Researcher: The most distinctive residue at this site is a tyrosine on a helix, with isoleucines and lysines nearby. The protein is large ribosomal subunit protein eL30 from Thermoprotei, and the binder is a nanobody.

Target: MSAVSTVEDLIREIVRSGKVVIGFRRSVKNAKIGKVKALIVAQKIPGEMLSEILYIAKIGDLPVIMFRGGSIDLGTLIGKPFPVSTIGVLDTGNVSIDKIREFASSQKG

Starting nanobody: QVQLVESGGGLVQAGGSLRLSCAASGSISSDDAMGWYRQAPGKQRELVAAISGSGNTYYADSVKGRFTLSRDNAKNTVYLQMNSLKPEDTAVYYCNVLSDGFYWGQGTQVTVSS

The two are predicted to dock like this:
């Protein structure tokens, strides 16, 4: 069993051990060219931004992790002094893509 | 800014074929995603097919095996080849591009008669 048991732990480990881009436009730009393996989205992201994320994720079959906190909380979670609405995962690090997909699919219940 | 010009719609008998074209111009690159949505009377607009800058494709289950999306990056143009058309494919078809936001064409009517 993985030590990662919450969405928060999942996100921390990805950011600690992997590679990410931070920000909505950078995340979508990298997803459009196939460099993103997963997307992480703060709660209450504006609807139009969420629509773009879900669209590009659908085309690329990318898991989308919905963080249950707002952008300030997500920024705090990953150690940034600014709000973060979107994170594009380029390299999952020590977390397998299968694990990320498990968390993403469980959020739909 | 992105401009989209659609063509190829029309009236066709069930079982027939149509090919839709959508040429994009303006601030567009081969990295941008392009595709087609459709909206039938009384229904919500639905994604039919799309292709990303990396070449990944999506097809709605209702069109898989019948519709084929292709892209000519030199012309910034996508084509939707629609074969084995059914009356339920009747809709206005909208080209779209995801660039620095969503851009939409004016739509082209496809009508499939029984």
């Amino acid at each position: 069993m993985s030590a990662v048991s919450t969405v928060e732990d999942l996100i921390r480990e990805i950011v600690r051990s992997g590679k990410v881009v931070i920000g909505f436009r950078r995340s979508v730009k990298n997803a459009k060219i196939g460099k993103v393996k997963a997307l992480i989205v703060a709660q209450k992201i504006p609807g139009e931004m969420l629509s773009e994320i879900l669209y590009i994720a659908k085309i690329g079959d990318l898991p989308v992790i919905m963080f249950r906190g707002g952008s300030i909380d997500l920024g705090t979670l990953i150690g940034k002094p600014f709000p973060v609405s979107t994170i594009g995962v380029l390299d999952t690090g020590n977390v397998s893509i299968d694990k990320i997909r498990e968390f993403a699919s469980s959020q739909k219940g | 800014q992105v401009q989209l010009v659609e063509s190829g719609g029309g009236l066709v008998q069930a079982g027939g074929s149509l090919r839709l074209s959508c040429a994009a111009s303006g601030s567009i690159s081969s990295d941008d995603a392009m595709g087609w949505y459709r909206q039938a009377p009384g229904k919500q607009r639905e994604l039919v097919a799309a292709i990303s800058g990396s070449g990944n494709t999506y097809y709605a289950d209702s069109v898989k095996g019948r519709f084929t999306l292709s892209r000519d990056n030199a012309k910034n143009t996508v084509y939707l080849q629609m074969n084995s058309l059914k009356p339920e494919d009747t809709a206005v078809y909208y080209c779209n591009v995801l660039s620095d936001g969503f851009y939409w064409g004016q739509g082209t009517q496809v009508t499939v008669s029984s």

How do they meet?

Modeller: Every structure and outcome here is computed, and none is measured. Numbering runs sequentially along each chain, with no antibody scheme. The target's Tyr55 lies against the binder's Tyr37, Leu47, Ala50, Leu98 and Phe102. The target's Lys32 forms a salt bridge with the binder's Asp32 and hydrogen bonds with the backbones of CDR2 and CDR3. CDR2 also covers the target's Ile59.

Researcher: The first step combines Y58F, D100E and F102D. What happens?

Modeller: The variant comes out far behind in the prediction, with no reliable pose. In the starting design, Tyr58 rests on the target's Lys58 and Ile59, the Asp100 backbone bonds to its Arg25, and Phe102 covers its Ser51, Glu52 and Tyr55. Replacing that ring with an acid beside a glutamate is a plausible cause, but the mutations arrive together.

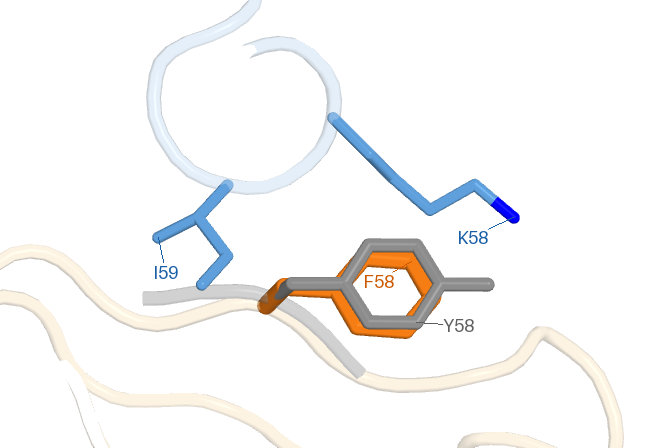
Y58F overlaid on the earlier pose near target Lys58 and Ile59, with the old side chain gray, the new one orange and target residues blue. Each close-up shows one of several predicted models, with close polar atoms joined by dashes; only those that persist from model to model count as bonds in the text.

Researcher: What about A33L, M34N and L98E, again on the starting design?

Modeller: The calculation strongly disfavors them and settles on no convincing complex. The binder's Ala33 and Met34 only graze the target, whereas Leu98 sits against its Lys32, Glu52 and Tyr55. Glutamate could put a charge where a hydrocarbon fits, though this step cannot apportion the loss.

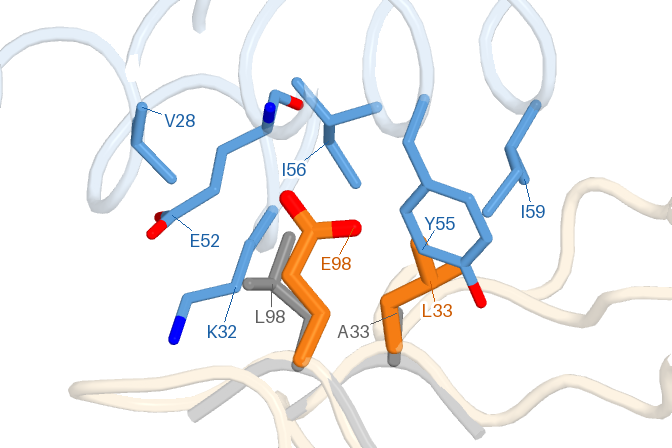
L98E and A33L overlaid on the earlier pose near target Lys32, Glu52, Tyr55 and Ile56.

Researcher: And A33V alone?

Modeller: The modelled interface improves, making this the running best. In CDR1, alanine only brushes the target's Lys32, Tyr55, Ile56 and Ile59, while valine packs against Lys32 and Tyr55. Its extra methyl groups probably fill a gap. The binder's Asn96 also gains a hydrogen bond to Tyr55.

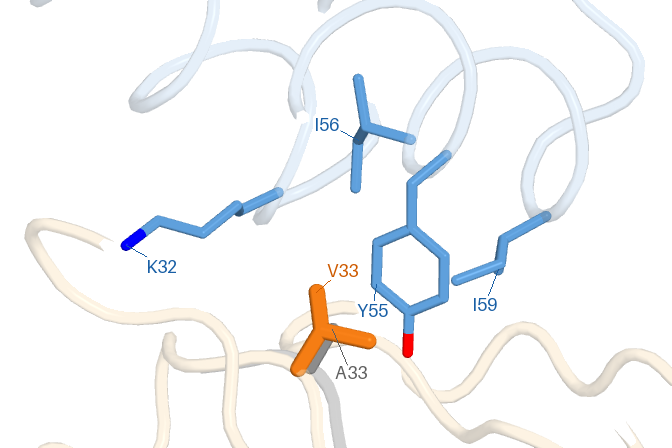
A33V beside target Lys32, Tyr55, Ile56 and Ile59.

Researcher: With Val33 in place, what does L98D do?

Modeller: It is predicted to destabilize the complex severely, leaving no dependable pose. Leucine in this CDR3 position lies against the target's Glu52 and Tyr55. Aspartate offers less nonpolar surface and would probably be repelled by the glutamate.

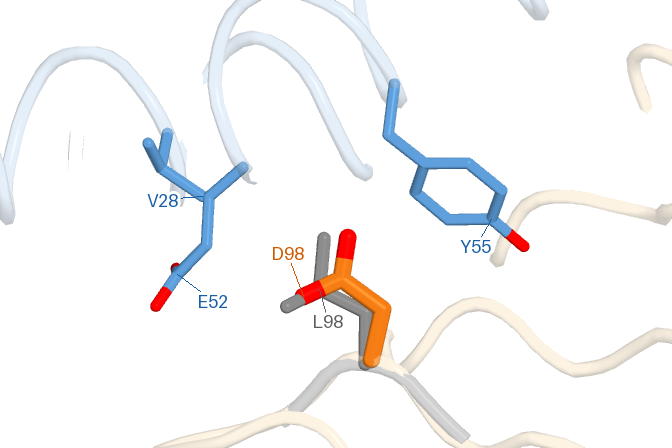
L98D overlaid on the earlier pose near target Val28, Glu52 and Tyr55.

Researcher: How does D100E fare by itself?

Modeller: It ranks about level, so Asp100 stays. In the running best, this CDR3 aspartate just skims the target's Glu52, and glutamate just skims its Arg25. The backbone bond from the binder's Ser99 to the target's Lys32 disappears at no evident cost. This mutation alone seems unlikely to explain the first step.

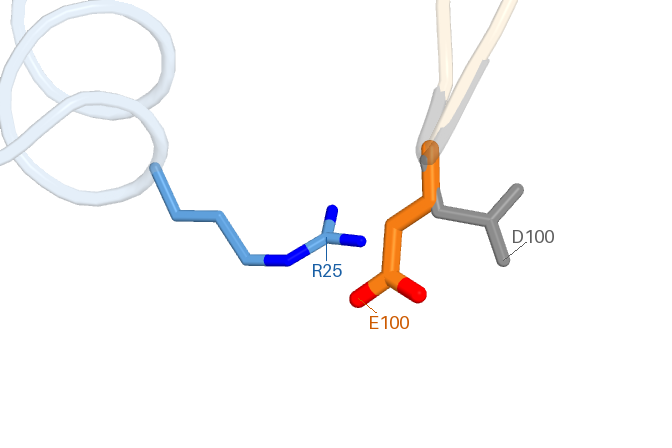
D100E beside target Arg25.

Researcher: Next come N56K, T57I and S99A together.

Modeller: They come out ahead in the prediction, and all are carried forward. In CDR2, Asn56 and Thr57 make only glancing contact with the target's Ile59. Now the binder's Lys56 reaches the target's Gly60, while Ile57 has no persistent partner. Ala99 keeps serine's bond to the target's Lys32, since it uses the backbone. Lysine's reach may help, but no mutation is isolated.

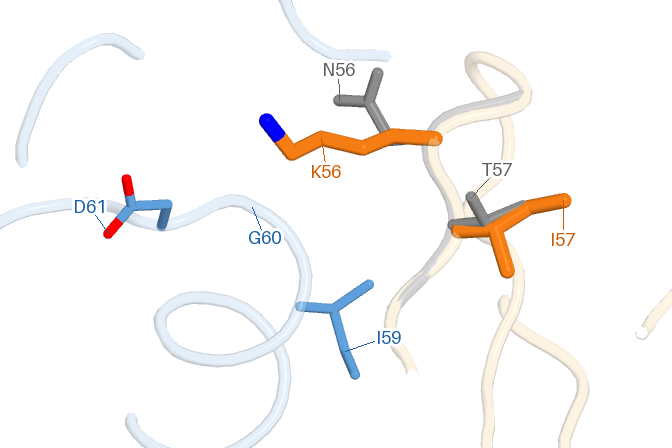
N56K and T57I near target Ile59, Gly60 and Asp61.

Researcher: What follows from V33I in the binder?

Modeller: The prediction is essentially unchanged, and valine remains. Isoleucine keeps the packing on the target's Lys32 and Tyr55 and adds its Ile56. The binder's Leu98 also picks up Ile56 and a backbone bond to Lys32. The position apparently accepts either branched side chain, and the contacts don't explain why these additions bring no gain.

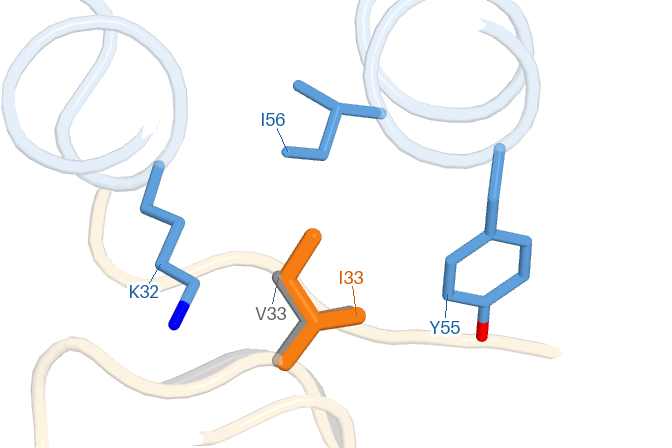
V33I beside target Lys32, Tyr55 and Ile56.

Researcher: And Y58W?

Modeller: The calculation has no real preference, so the binder keeps Tyr58. Either ring lies on the target's Lys58 and Ile59, suggesting that tyrosine already covers the useful surface. The binder's Asn96 loses its bond to the target's Tyr55, so that bond looks dispensable here.

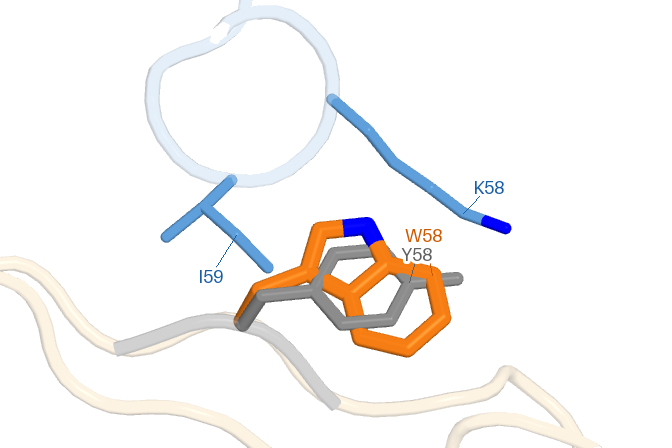
Y58W beside target Lys58 and Ile59.

Researcher: What does G53A do in CDR2?

Modeller: The modelled interface deteriorates, and glycine is retained. Alanine preserves the backbone-to-backbone bond with the target's Lys32 and adds contact with its Ile33. However, the binder's Ser54 loses both its own backbone bond to Lys32 and its packing on Ile33, and the binder's Val33 comes off Lys32. Even a methyl group seems to displace this loop.

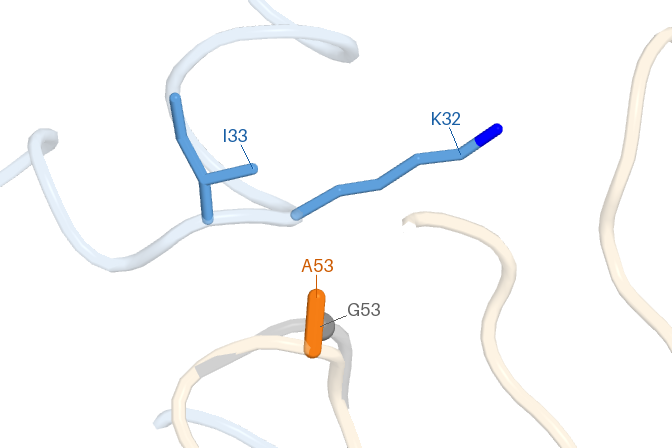
G53A beside target Lys32 and Ile33.

Researcher: And G53W at the same position?

Modeller: It ranks far worse, with no credible pose predicted. Glycine lets the loop approach the backbone of the target's Lys32 and allows backbone angles that other residues resist. Tryptophan probably magnifies whichever constraint alanine runs into.

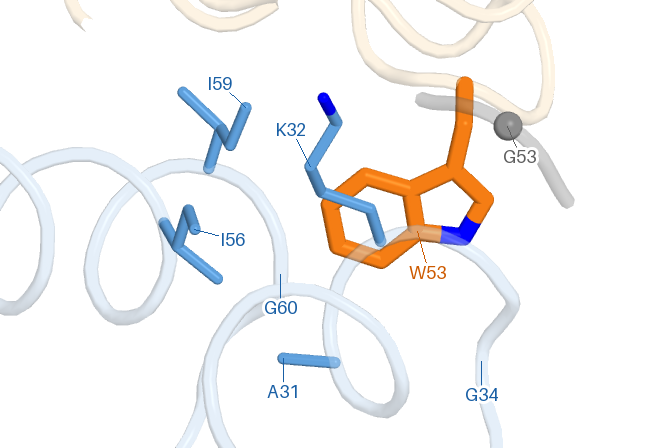
G53W near target Ala31, Lys32, Gly34, Ile56, Ile59 and Gly60.

Researcher: What about S52L, next door?

Modeller: This mutation is predicted to stabilize the complex and joins the running best. Serine hardly reaches the target's Lys32 and Ile59, whereas leucine nestles against its Ile56 and Ile59. The binder's Leu98 gains contact with Ile56 too. A hydrocarbon side chain likely suits those isoleucines better than a small hydroxyl does.

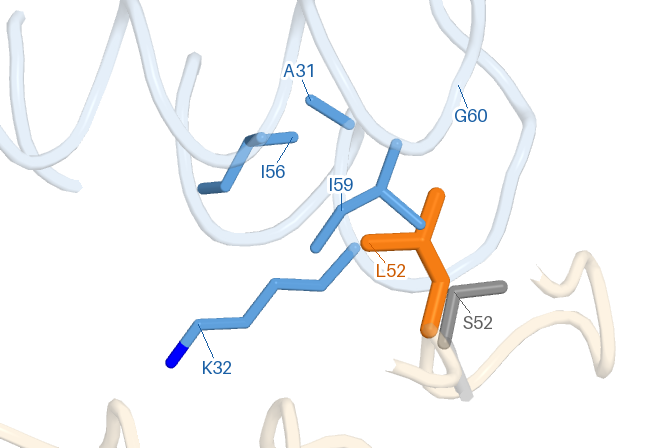
S52L near target Ala31, Lys32, Ile56, Ile59 and Gly60.

Researcher: With Leu52 included, how does L98G turn out?

Modeller: It falls far behind in the prediction, and no trustworthy pose emerges. Leu98 here packs against the target's Glu52, Tyr55 and Ile56 and bonds to its Lys32 through the backbone. Glycine removes that packing surface and may loosen CDR3. It adds no charge, so repulsion cannot be the whole story at this position.

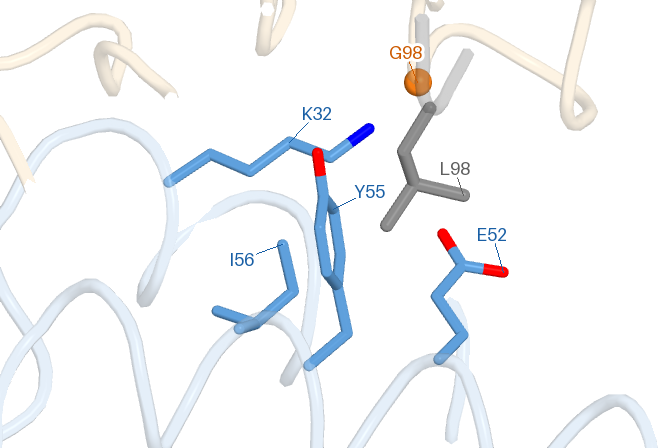
L98G near target Lys32, Glu52, Tyr55 and Ile56.

Researcher: What does D31N change in CDR1?

Modeller: The calculation rates it much the same, and Asp31 stays. Both side chains rest against the target's Ile33. They are similar in size and shape, so the negative charge appears unnecessary.

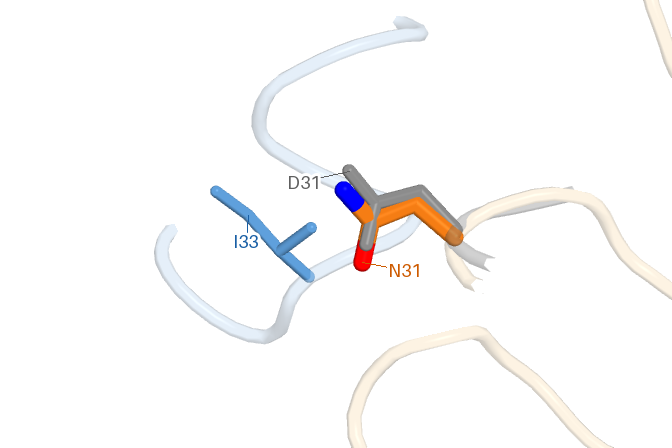
D31N beside target Ile33.

Researcher: And D31I?

Modeller: The calculation heavily disfavors it and yields no firm pose. Aspartate's partner, the target's Ile33, is nonpolar, so the contacts don't explain this. Perhaps the loop needs a small polar residue, or cannot accommodate branching so close to its backbone.

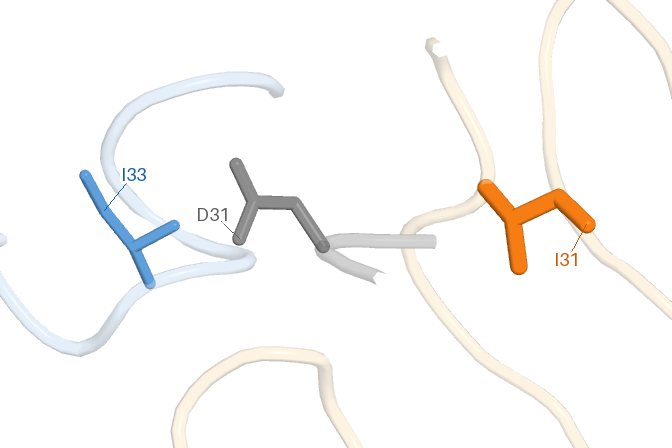
D31I overlaid on the earlier pose near target Ile33.

Researcher: How does L52V compare?

Modeller: It ranks worse in the prediction, so leucine stays. Valine still touches the target's Ile59 but no longer its Ile56. Being nonpolar seems insufficient here without the length to reach both.

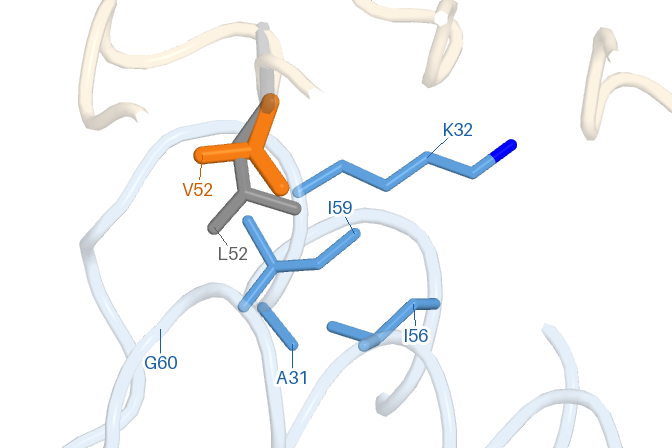
L52V near target Ala31, Lys32, Ile56, Ile59 and Gly60.

Researcher: And L98I?

Modeller: The modelled interface deteriorates sharply, and the mutation is dropped. Isoleucine retains the target's Glu52 and Tyr55 but loses its Ile56 and the backbone bond to its Lys32. The binder's Leu52 loses Ile56 as well. These side chains are isomers, so the difference probably lies in where they branch.

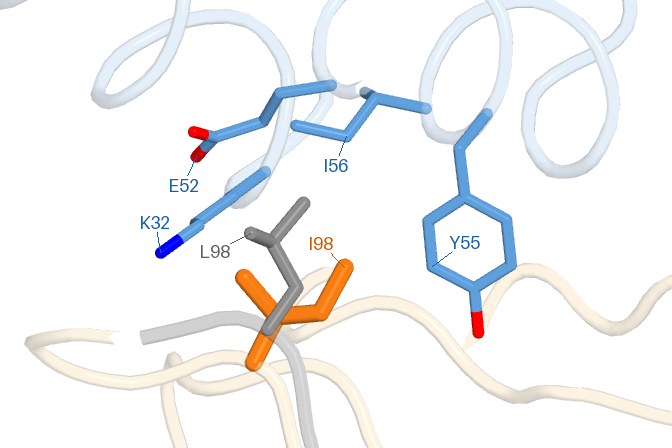
L98I near target Lys32, Glu52, Tyr55 and Ile56.

Researcher: Which design is best overall?

Modeller: The one carrying A33V, S52L, N56K, T57I and S99A. It comes out far ahead of the start in the prediction, with a confidently modelled interface.

Final nanobody: QVQLVESGGGLVQAGGSLRLSCAASGSISSDDVMGWYRQAPGKQRELVAAILGSGKIYYADSVKGRFTLSRDNAKNTVYLQMNSLKPEDTAVYYCNVLADGFYWGQGTQVTVSS

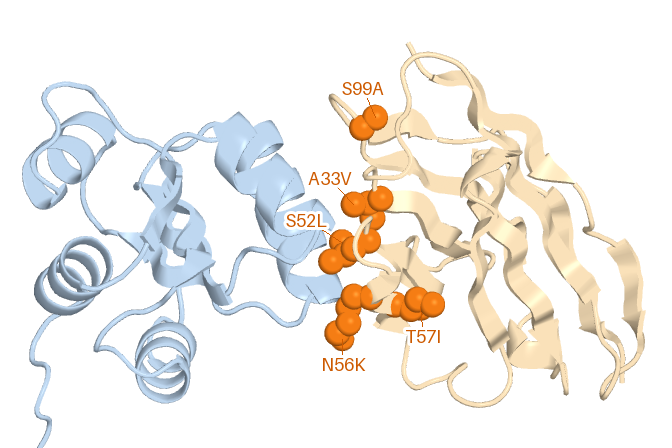
The whole final complex, with the target pale blue, the binder pale orange and side chains that differ from the start as orange spheres.

Researcher: So what does this target want from a binder?

Modeller: The predictions favor closely fitted nonpolar side chains around the target's Tyr55, Ile56 and Ile59. On the binder, that means leucine at 98, leucine at 52, and valine or isoleucine at 33. Tyrosine or tryptophan serves at 58. Tyr37, Leu47 and Phe102 complete the cover of Tyr55, though none is tested alone.

At the target's Lys32, they favor a close backbone approach through the binder's Gly53 and Ser54, alongside a salt bridge from its Asp32, which is never varied. Aspartate or asparagine suits binder position 31. Lys56, Ile57 and Ala99 are favored only as a group.

The calculation argues against adding a side chain at 53, shortening Leu52 to valine, putting isoleucine at 31, or replacing Leu98 with aspartate, glycine or even isoleucine.